# Fitting a minibinder to a MarR family regulator

The site on this bacterial MarR family transcriptional regulator posed a problem of mixed chemistry. Its strands exposed nonpolar side chains suited to close packing, while the neighboring loops presented charges and backbone groups that would need polar partners if shielded from water. A binder had to accommodate both.

Target sequence: MEIFNKLIDSSIAYLVGRTSRSIIKRLTKKFSQSGFDVSYEQWSILVHLYRKDGQTQQELSNIAVKDKAAITRLLNVLEKKNIVLRVPDRNDKRSKLVYLTNKAKEFKTELIAIVEELLEEAEQGISSEEINQCKTTLNKIFLNFEQLDQ

Starting minibinder, 78 residues: DENEETIKAYEERIKNADGEDKKLLKKGLKLYKKFAEKASKEDDELYEFIKASRYSVTNDGAFNSEAAQYIVDYLEEQ

Computed backbone of the complex, before any changes:
Amino acid sequence: MEIFNKLIDSSIAYLVGRTSRSIIKRLTKKFSQSGFDVSYEQWSILVHLYRKDGQTQQELSNIAVKDKAAITRLLNVLEKKNIVLRVPDRNDKRSKLVYLTNKAKEFKTELIAIVEELLEEAEQGISSEEINQCKTTLNKIFLNFEQLDQ
Amino acid sequence: DENEETIKAYEERIKNADGEDKKLLKKGLKLYKKFAEKASKEDDELYEFIKASRYSVTNDGAFNSEAAQYIVDYLEEQ
């Protein structure tokens, strides 16, 4: 049936999903080869903290689109690895503020360099104009879902 | 004891720090000494802040000046 083939072969949902899995697989390999003990899921939390330190666990759950239990498990591991520290949130007893340790800040440059290398590989042979058009389209699709969830 | 270990960790980091970090660590040590013995069991906000203070100096590389300032601000109000 034409609808089924569209879902399998050429749909934006299938293509985005496949591309996302390829990116995650490649990034995981790069982190492992560089000796960083950081999973993709842990990196997805760290990137938000590198941008803004001292966020609440609730804020991180919302930004990462992960439930609170999943965020708590990731933060427990990161704390044991001495990558984050948590302090009580004076404004909300149900939450804690999450800060990067100086250890985590020290390897920021190396982690970002790995991600930049990944992006260069992903964009090889693709013009800047095509990349920018792709980004615009993906953002419009995301915003359609944001509008529907309101 | 855990408090003595923490005090030694503070003193070591103060010795090796300079500038704003050194000032912040000195203030943190003073407040730690003032409140650590008073901090009671789990679910006490003061206890959790003392625990965070301890963690920040006893683990290599754990210090974060923004977190330290947040802890100091809380303890100064106590």
């Amino acid at each position: 049936m034409e609808i089924f083939n569209k879902l399998i072969d050429s749909s934006i949902a299938y293509l985005v999903g496949r591309t996302s899995r390829s990116i995650i697989k490649r990034l995981t390999k790069k982190f492992s080869q560089s000796g960083f003990d950081v999973s993709y899921e842990q990196w997805s939390i760290l990137v938000h903290l590198y941008r803004k330190d001292g966020q609440t666990q609730q804020e991180l759950s919302n930004i990462a689109v992960k439930d609170k239990a999943a965020i708590t498990r990731l933060l427990n591991v990161l704390e044991k690895k001495n990558i984050v520290l948590r302090v009580p949130d004076r404004n909300d007893k149900r939450s804690k503020l999450v800060y990067l340790t100086n250890k985590a800040k020290e390897f920021k440059t190396e982690l970002i360099a790995i991600v930049e290398e990944l992006l260069e590989e992903a964009e090889q042979g693709i013009s800047s104009e095509e990349i920018n058009q792709c980004k615009t389209t993906l953002n419009k699709i995301f915003l359609n879902f944001e509008q529907l969830d309101q | 004891d855990e408090n003595e270990e923490t005090i030694k960790a503070y003193e070591e980091r103060i010795k090796n720090a300079d500038g704003e970090d050194k000032k912040l660590l000195k203030k943190g040590l003073k407040l730690y000494k003032k409140f650590a013995e008073k901090a009671s069991k789990e679910d006490d906000e003061l206890y959790e802040f003392i625990k965070a203070s301890r963690y920040s100096v006893t683990n290599d590389g754990a210090f974060n000046s923004e977190a330290a300032q947040y802890i100091v601000d809380y303890l100064e109000e106590q």

All structures and binding effects described here were computed, and none was tested experimentally. Each round altered the baseline, the best design up to that point. Changes always refer to the binder, which initially met the target through helix 3, helix 4 and the loop between them.

## Round 1: F63Y

F63Y was predicted to be tolerated, and the starting design remained the baseline. This loop residue hydrogen-bonded to target Asn102 through its backbone whether or not the ring carried a hydroxyl. Binder Ala67 lost its packing against target Leu85 at no evident cost.

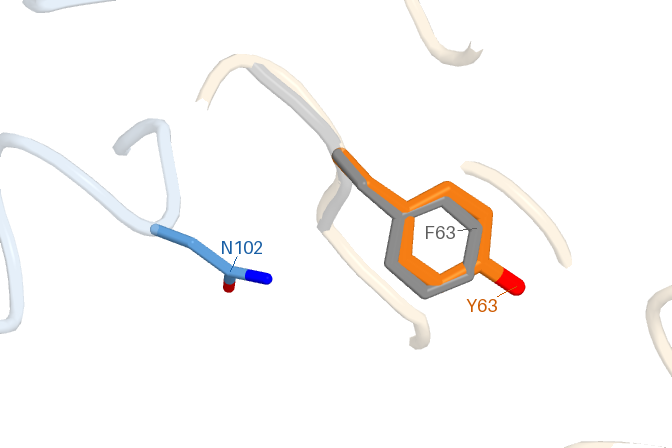
F63Y near target Asn102, with the old side chain in gray, the new one in orange and the target in blue. These views use one predicted model apiece and draw its polar contacts as dashes; the discussion ignores those that don't recur across predictions.

## Round 2: L46I + A62D + E66S

L46I + A62D + E66S gave a poorer predicted binder and was dropped. No reliable pose emerged. In the baseline, Leu46 on helix 3 had no persistent target contact, loop residue Ala62 grazed target Leu85 and Thr101, and Glu66 on helix 4 packed against target Tyr99. A carboxylate near that leucine may have been unfavorable, but the changes could not be separated.

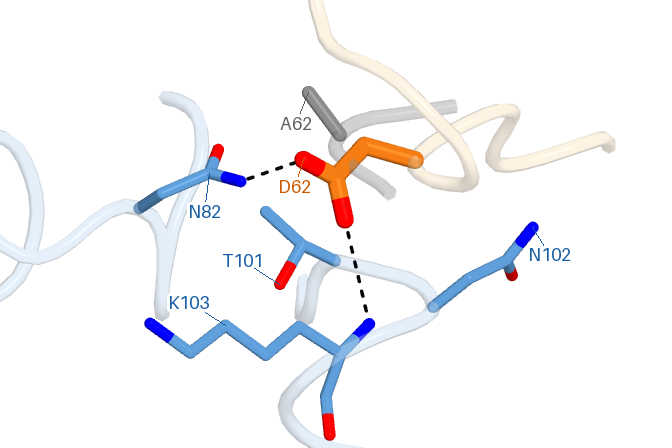
A62D with target Asn82, Thr101, Asn102 and Lys103.

## Round 3: F49Y + Y70E + V72I

F49Y + Y70E + V72I was predicted to be damaging and was discarded, with the binder's placement left uncertain. Phe49 on helix 3 had rested against target Pro88 and Arg90, while Val72 on helix 4 had no lasting contact. Its neighbor Tyr70 had covered target Val87, Arg90 and Leu97 and hydrogen-bonded to the Arg90 backbone. Replacing that broad ring with a charged group was a plausible, though unisolated, cause.

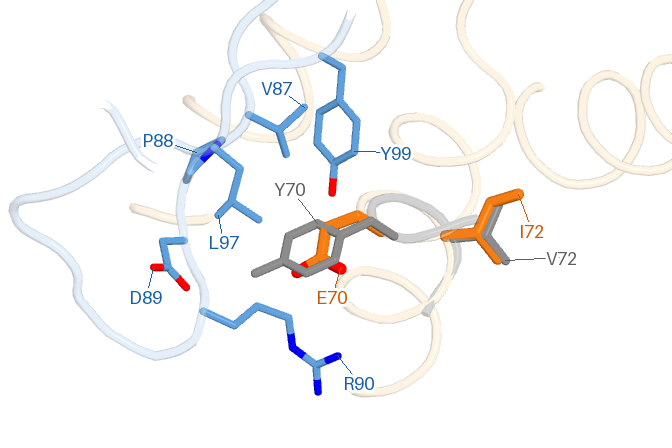
Y70E + V72I with target Val87, Arg90, Leu97 and Tyr99.

## Round 4: G19E

G19E left predicted binding essentially unchanged and was not kept. Neither glycine nor glutamate at this loop position engaged the target, so the added charge had no interface partner.

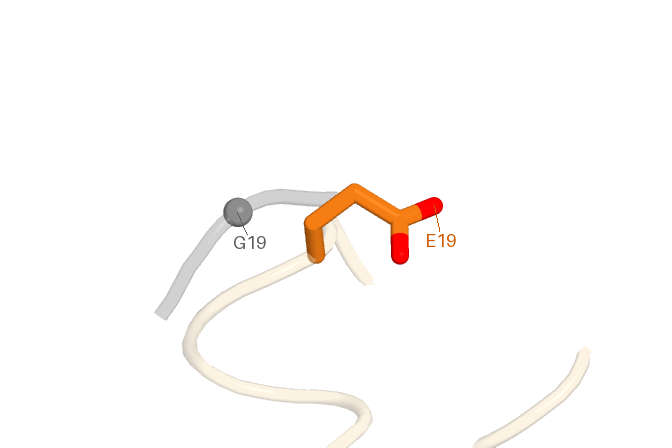
G19E, with no target residue near enough to draw.

## Round 5: G19E + D60N + E66D

G19E + D60N + E66D was predicted to be tolerated, without displacing the baseline. Position 19 stayed out of contact. Loop position 60 bonded to target Asn82 through its backbone, which asparagine preserved. Asp66, like glutamate, packed on target Tyr99 near the like charge of target Asp53. Binder Ala67 again slipped off target Leu85.

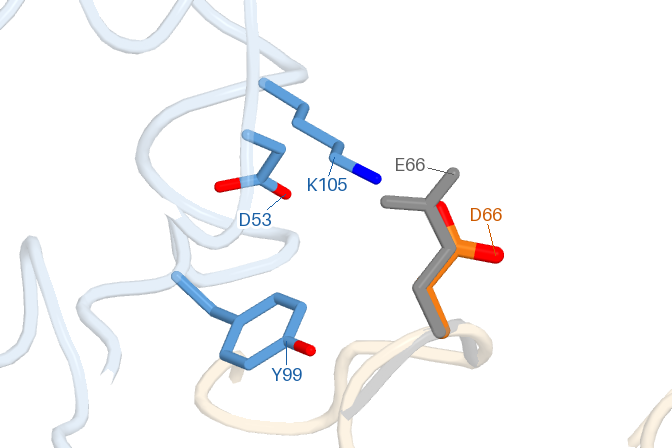
E66D with target Asp53, Tyr99 and Lys105.

## Round 6: D73E

With D73E, the modelled interaction was about as strong as before, and the baseline stood. Both acids only brushed target Arg90 from helix 4, and the extra methylene produced no salt bridge.

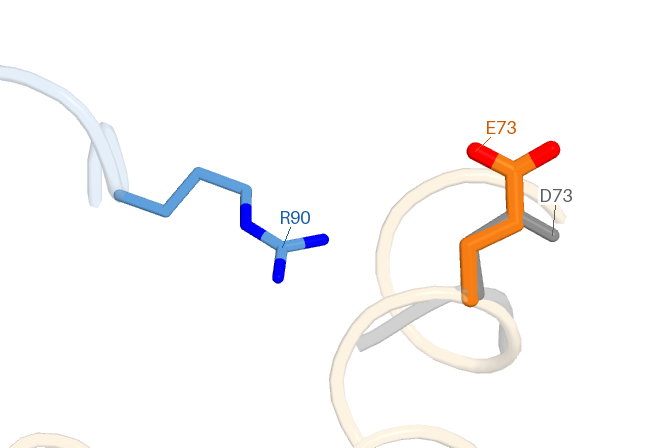
D73E beside target Arg90.

## Round 7: E45L + L46I + A62D

The E45L + L46I + A62D variant was predicted to bind more weakly and was set aside. It yielded no dependable pose. Glu45 on helix 3 had made only glancing contact with target Arg90. Because L46I + A62D also appeared in round 2, suspicion fell on that pair: a branched residue might have disturbed helix 3, or aspartate might have suited the loop poorly.

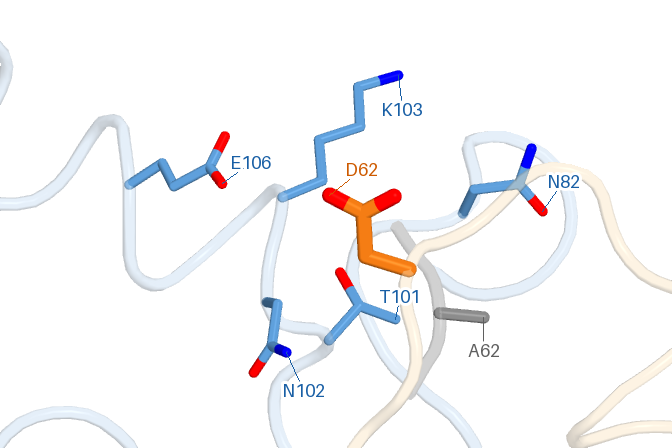
A62D with target Asn82, Thr101, Asn102, Lys103 and Glu106.

## Round 8: E66D

E66D alone was predicted to be neutral and was not adopted. The shorter acid still lay against target Tyr99 and close to target Asp53, so any repulsion presumably persisted. Packing between binder Ala67 and target Leu85 disappeared, as in round 5.

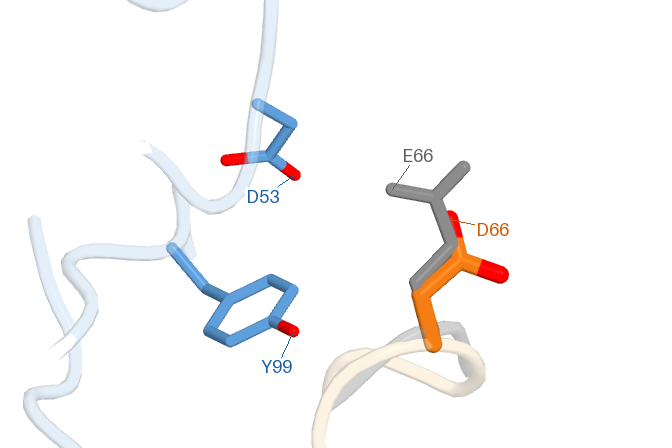
E66D with target Asp53 and Tyr99.

## Round 9: E77L

E77L made no appreciable difference to predicted binding, so glutamate stayed. Leucine gave up the salt bridge from helix 4 to target Arg90 and scarcely reached that residue. The Ala67 contact with target Leu85 also went. The ion pair apparently contributed little, perhaps because water competed for both charges.

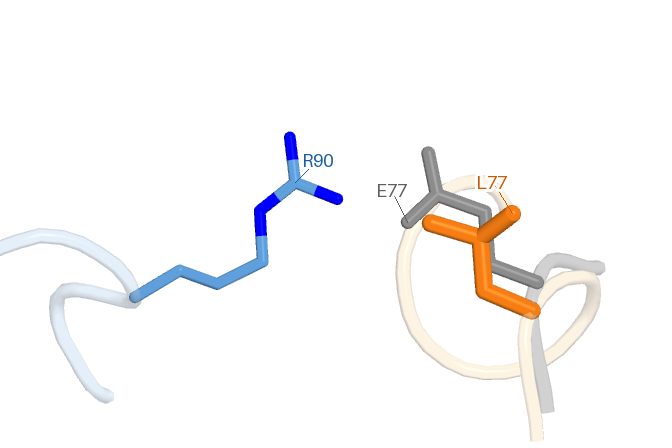
E77L beside target Arg90.

## Round 10: E48Q + F49Y + Y74F

E48Q + F49Y + Y74F was predicted to be tolerated but was not carried forward. On helix 3, Gln48 kept its packing on target Pro88 while losing the salt bridge to target Lys96. Tyr49 packed on target Val87 and Pro88 and hydrogen-bonded to the backbone at Pro88 and Arg90. On helix 4, Phe74 largely lost tyrosine's contact with Arg90. Gains and losses may have cancelled, and F49Y now looked a less likely culprit for round 3.

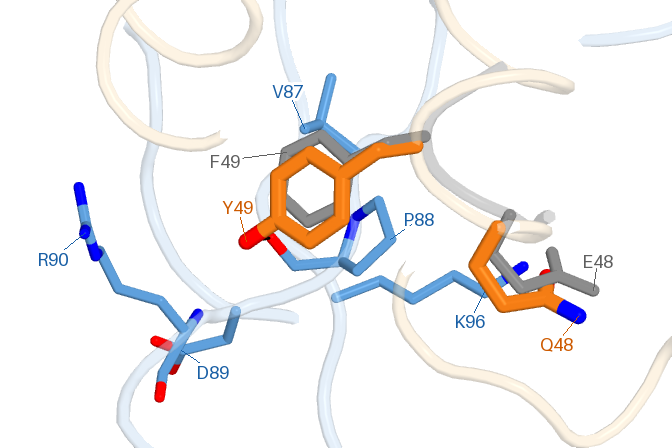
E48Q + F49Y with target Val87, Pro88, Arg90 and Lys96.

## Round 11: E66R

After E66R, the modelled interaction was neither clearly stronger nor weaker, and the baseline held. Arginine removed the like-charge pairing with target Asp53, packed against it, hydrogen-bonded to its backbone and retained the contact with target Tyr99. Since glutamate, aspartate and arginine fared alike, charge seemed to matter little here.

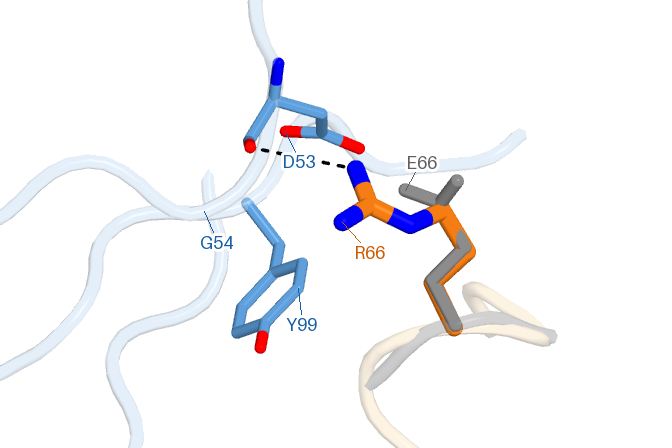
E66R with target Asp53, Gly54 and Tyr99.

## Round 12: I71V

I71V was expected to bind about as well as the baseline and was not retained. The smaller side chain still reached target Val87 from helix 4, suggesting that the extra carbon was dispensable. Binder Ala67 once more lost touch with target Leu85.

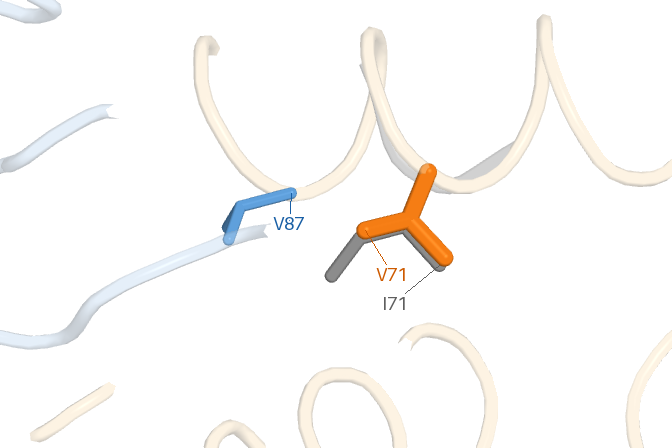
I71V beside target Val87.

## Round 13: A52V

A52V was predicted to bind more tightly and became the baseline. Alanine on helix 3 had only skimmed target Arg86 and Val87, whereas valine packed against Val87. Its added methyl groups probably filled space over the nonpolar strand. The gain came even though binder Glu48 lost its packing on target Pro88, and binder Tyr55 lost its packing and backbone hydrogen bond at target Glu79.

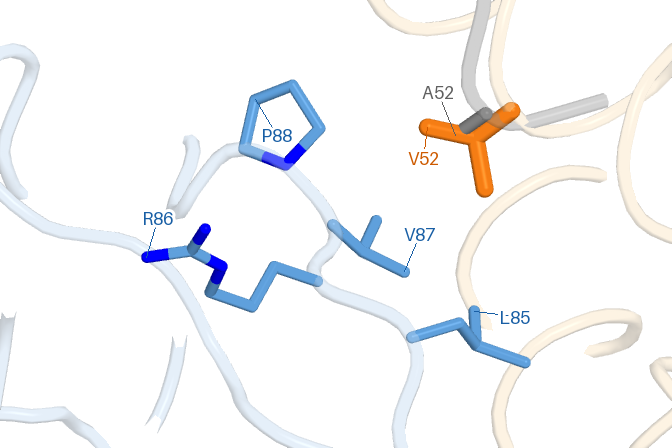
A52V with target Leu85, Arg86, Val87 and Pro88.

## Round 14: F63L

F63L weakened the modelled interaction and was rejected. Leucine kept a hydrogen bond to target Asn102 but lost the backbone-to-backbone pairing, and binder Asn64 no longer packed on target Tyr99. Given that tyrosine had been tolerated, an aromatic ring may have helped to shape this loop.

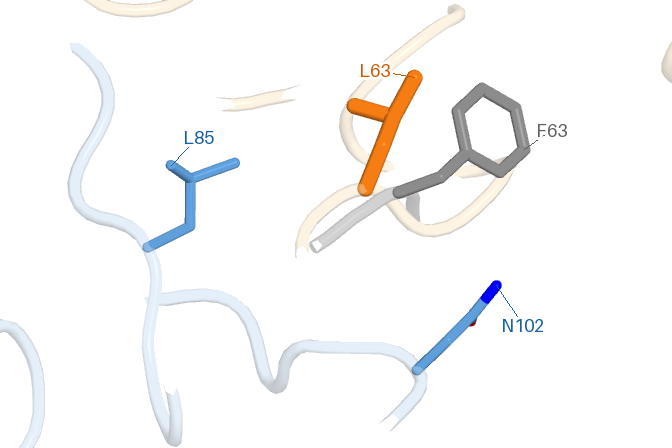
F63L with target Leu85 and Asn102.

## Round 15: R13K + Y55I + F63Y

R13K + Y55I + F63Y was predicted to be advantageous, and all three changes entered the baseline. Position 13 on helix 1 remained clear of the interface, and Tyr63 preserved the backbone bonds to target Asn102. On helix 3, Ile55 traded tyrosine's hydrogen bond to target Asn82 for packing on target Leu85. That nonpolar contact was the likeliest contributor, although Y55I was never tried alone.

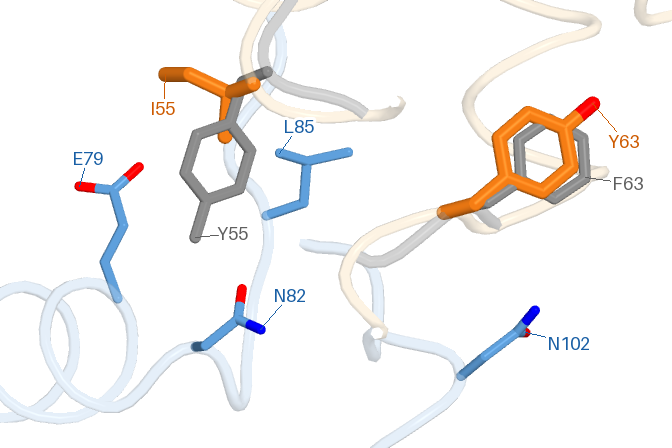
Y55I + F63Y with target Glu79, Asn82, Leu85 and Asn102.

## Round 16: Y63F + A67I + Y70L

Y63F + A67I + Y70L produced a poorer predicted binder and was abandoned. Phe63 kept the bonds to target Asn102, and Ile67 on helix 4 touched target Leu85 as well as Tyr99. Leu70, however, packed only on Tyr99, surrendering tyrosine's contacts with target Val87, Arg90 and Leu97. Binder Asn64 lost its hydrogen bond to target Asp53 and its packing on Tyr99.

New links from binder Glu48 to target Lys96 and binder Asn59 to target Asn82 did not compensate. Together with round 3, this suggested a role for Tyr70, though neither round isolated it.

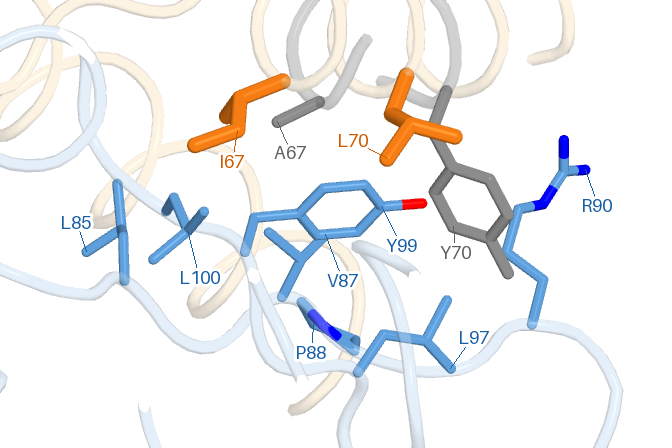
A67I + Y70L with target Leu85, Val87, Arg90, Leu97 and Tyr99.

## Round 17: G61Q

G61Q was predicted to be damaging, so glycine was retained. Glutamine kept the loop's backbone pairing with target Asn102 and Lys103, added a backbone hydrogen bond to Thr101 and packed on Lys103. Binder Asn59 also bonded to target Asn82. However, binder Asp60 lost its bond to Asn82, and Ile55 left target Leu85. The loop may have needed a conformation that glycine adopts more easily.

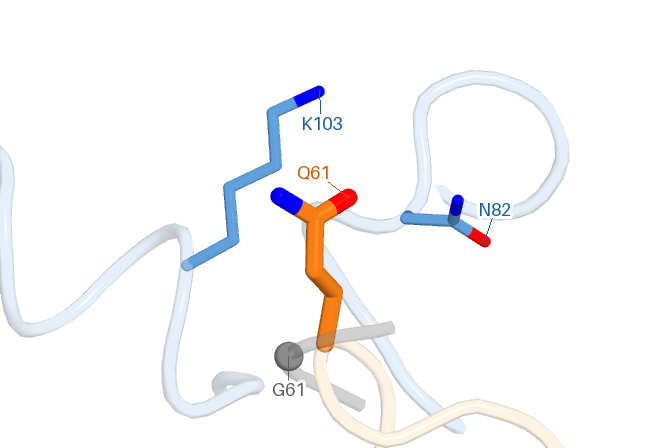
G61Q with target Asn82 and Lys103.

## Round 18: E45T + E48D + F49L

With E45T + E48D + F49L, the modelled interaction got stronger, and these helix 3 changes joined the baseline. Thr45 grazed target Pro88 and Lys93 instead of Arg90. Asp48 packed on Pro88 and formed a salt bridge with target Lys96, both of which glutamate had only brushed in the preceding baseline. Leu49 kept Pro88 but released target Val87.

Binder Ile71 regained Val87, and binder Tyr74 gained target Pro88 and Asp89. Meanwhile, Ile55 lost its packing on target Leu85 and Tyr63 its bonds to target Asn102. Smaller side chains may have let the helices settle differently, but no individual change could be credited.

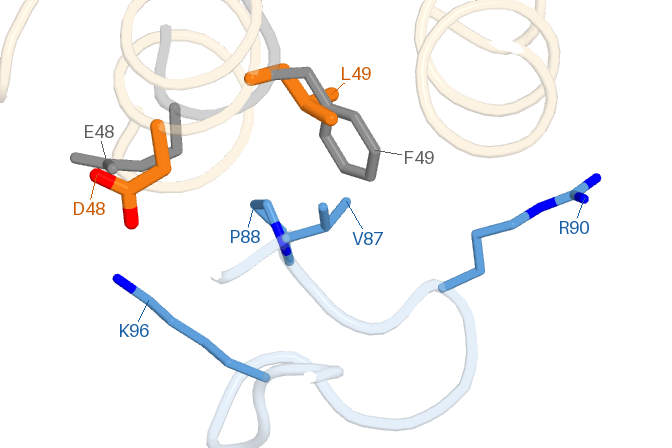
E48D + F49L with target Val87, Pro88, Arg90 and Lys96.

## The resulting design

The best design carried R13K + E45T + E48D + F49L + A52V + Y55I + F63Y. It had a confidently modelled interface and was a far better predicted binder than the start.

Final sequence: DENEETIKAYEEKIKNADGEDKKLLKKGLKLYKKFAEKASKEDDTLYDLIKVSRISVTNDGAYNSEAAQYIVDYLEEQ

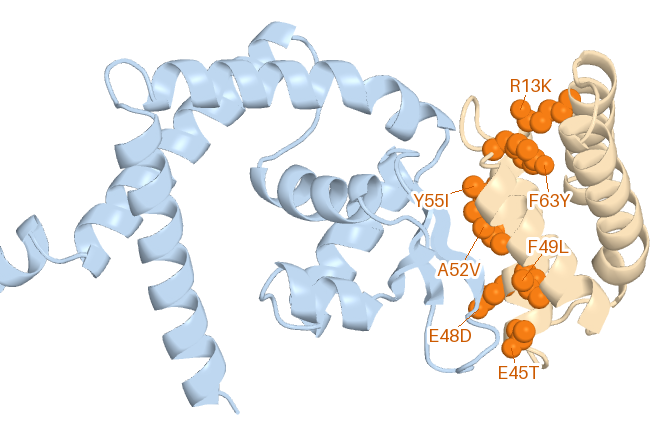
The final complex, with the target in pale blue, the binder in pale orange and side chains that differ from the start as orange spheres.

## What the predictions favored

The predictions favored compact nonpolar side chains over the target's strands, most clearly binder Val52 against target Leu85 and Val87. Binder Leu49 covered target Pro88, Ile71 met Val87, and Ala67 met Tyr99. On helix 4, Tyr70 spanned target Val87, Arg90 and Leu97, while Tyr74 lay along Pro88, Asp89 and Arg90. Asp48, paired with target Lys96, and Ile55 were each favored only as part of a group.

The binder's loop supplied hydrogen bonds, from Asp60 to target Asn82, Gly61 to Asn102 and Lys103, and Asn64 to Asp53 and Leu100. It fared best with glycine at 61 and an aromatic residue at 63, even though Tyr63 ultimately lost its bonds to the target. Charge at binder positions 66 and 77 made little predicted difference.

The predictions argued against glutamine at 61, leucine at 63 and combinations containing L46I + A62D or replacing Tyr70. Added contacts were no guarantee of tighter predicted binding, particularly when they came at the expense of neighboring ones.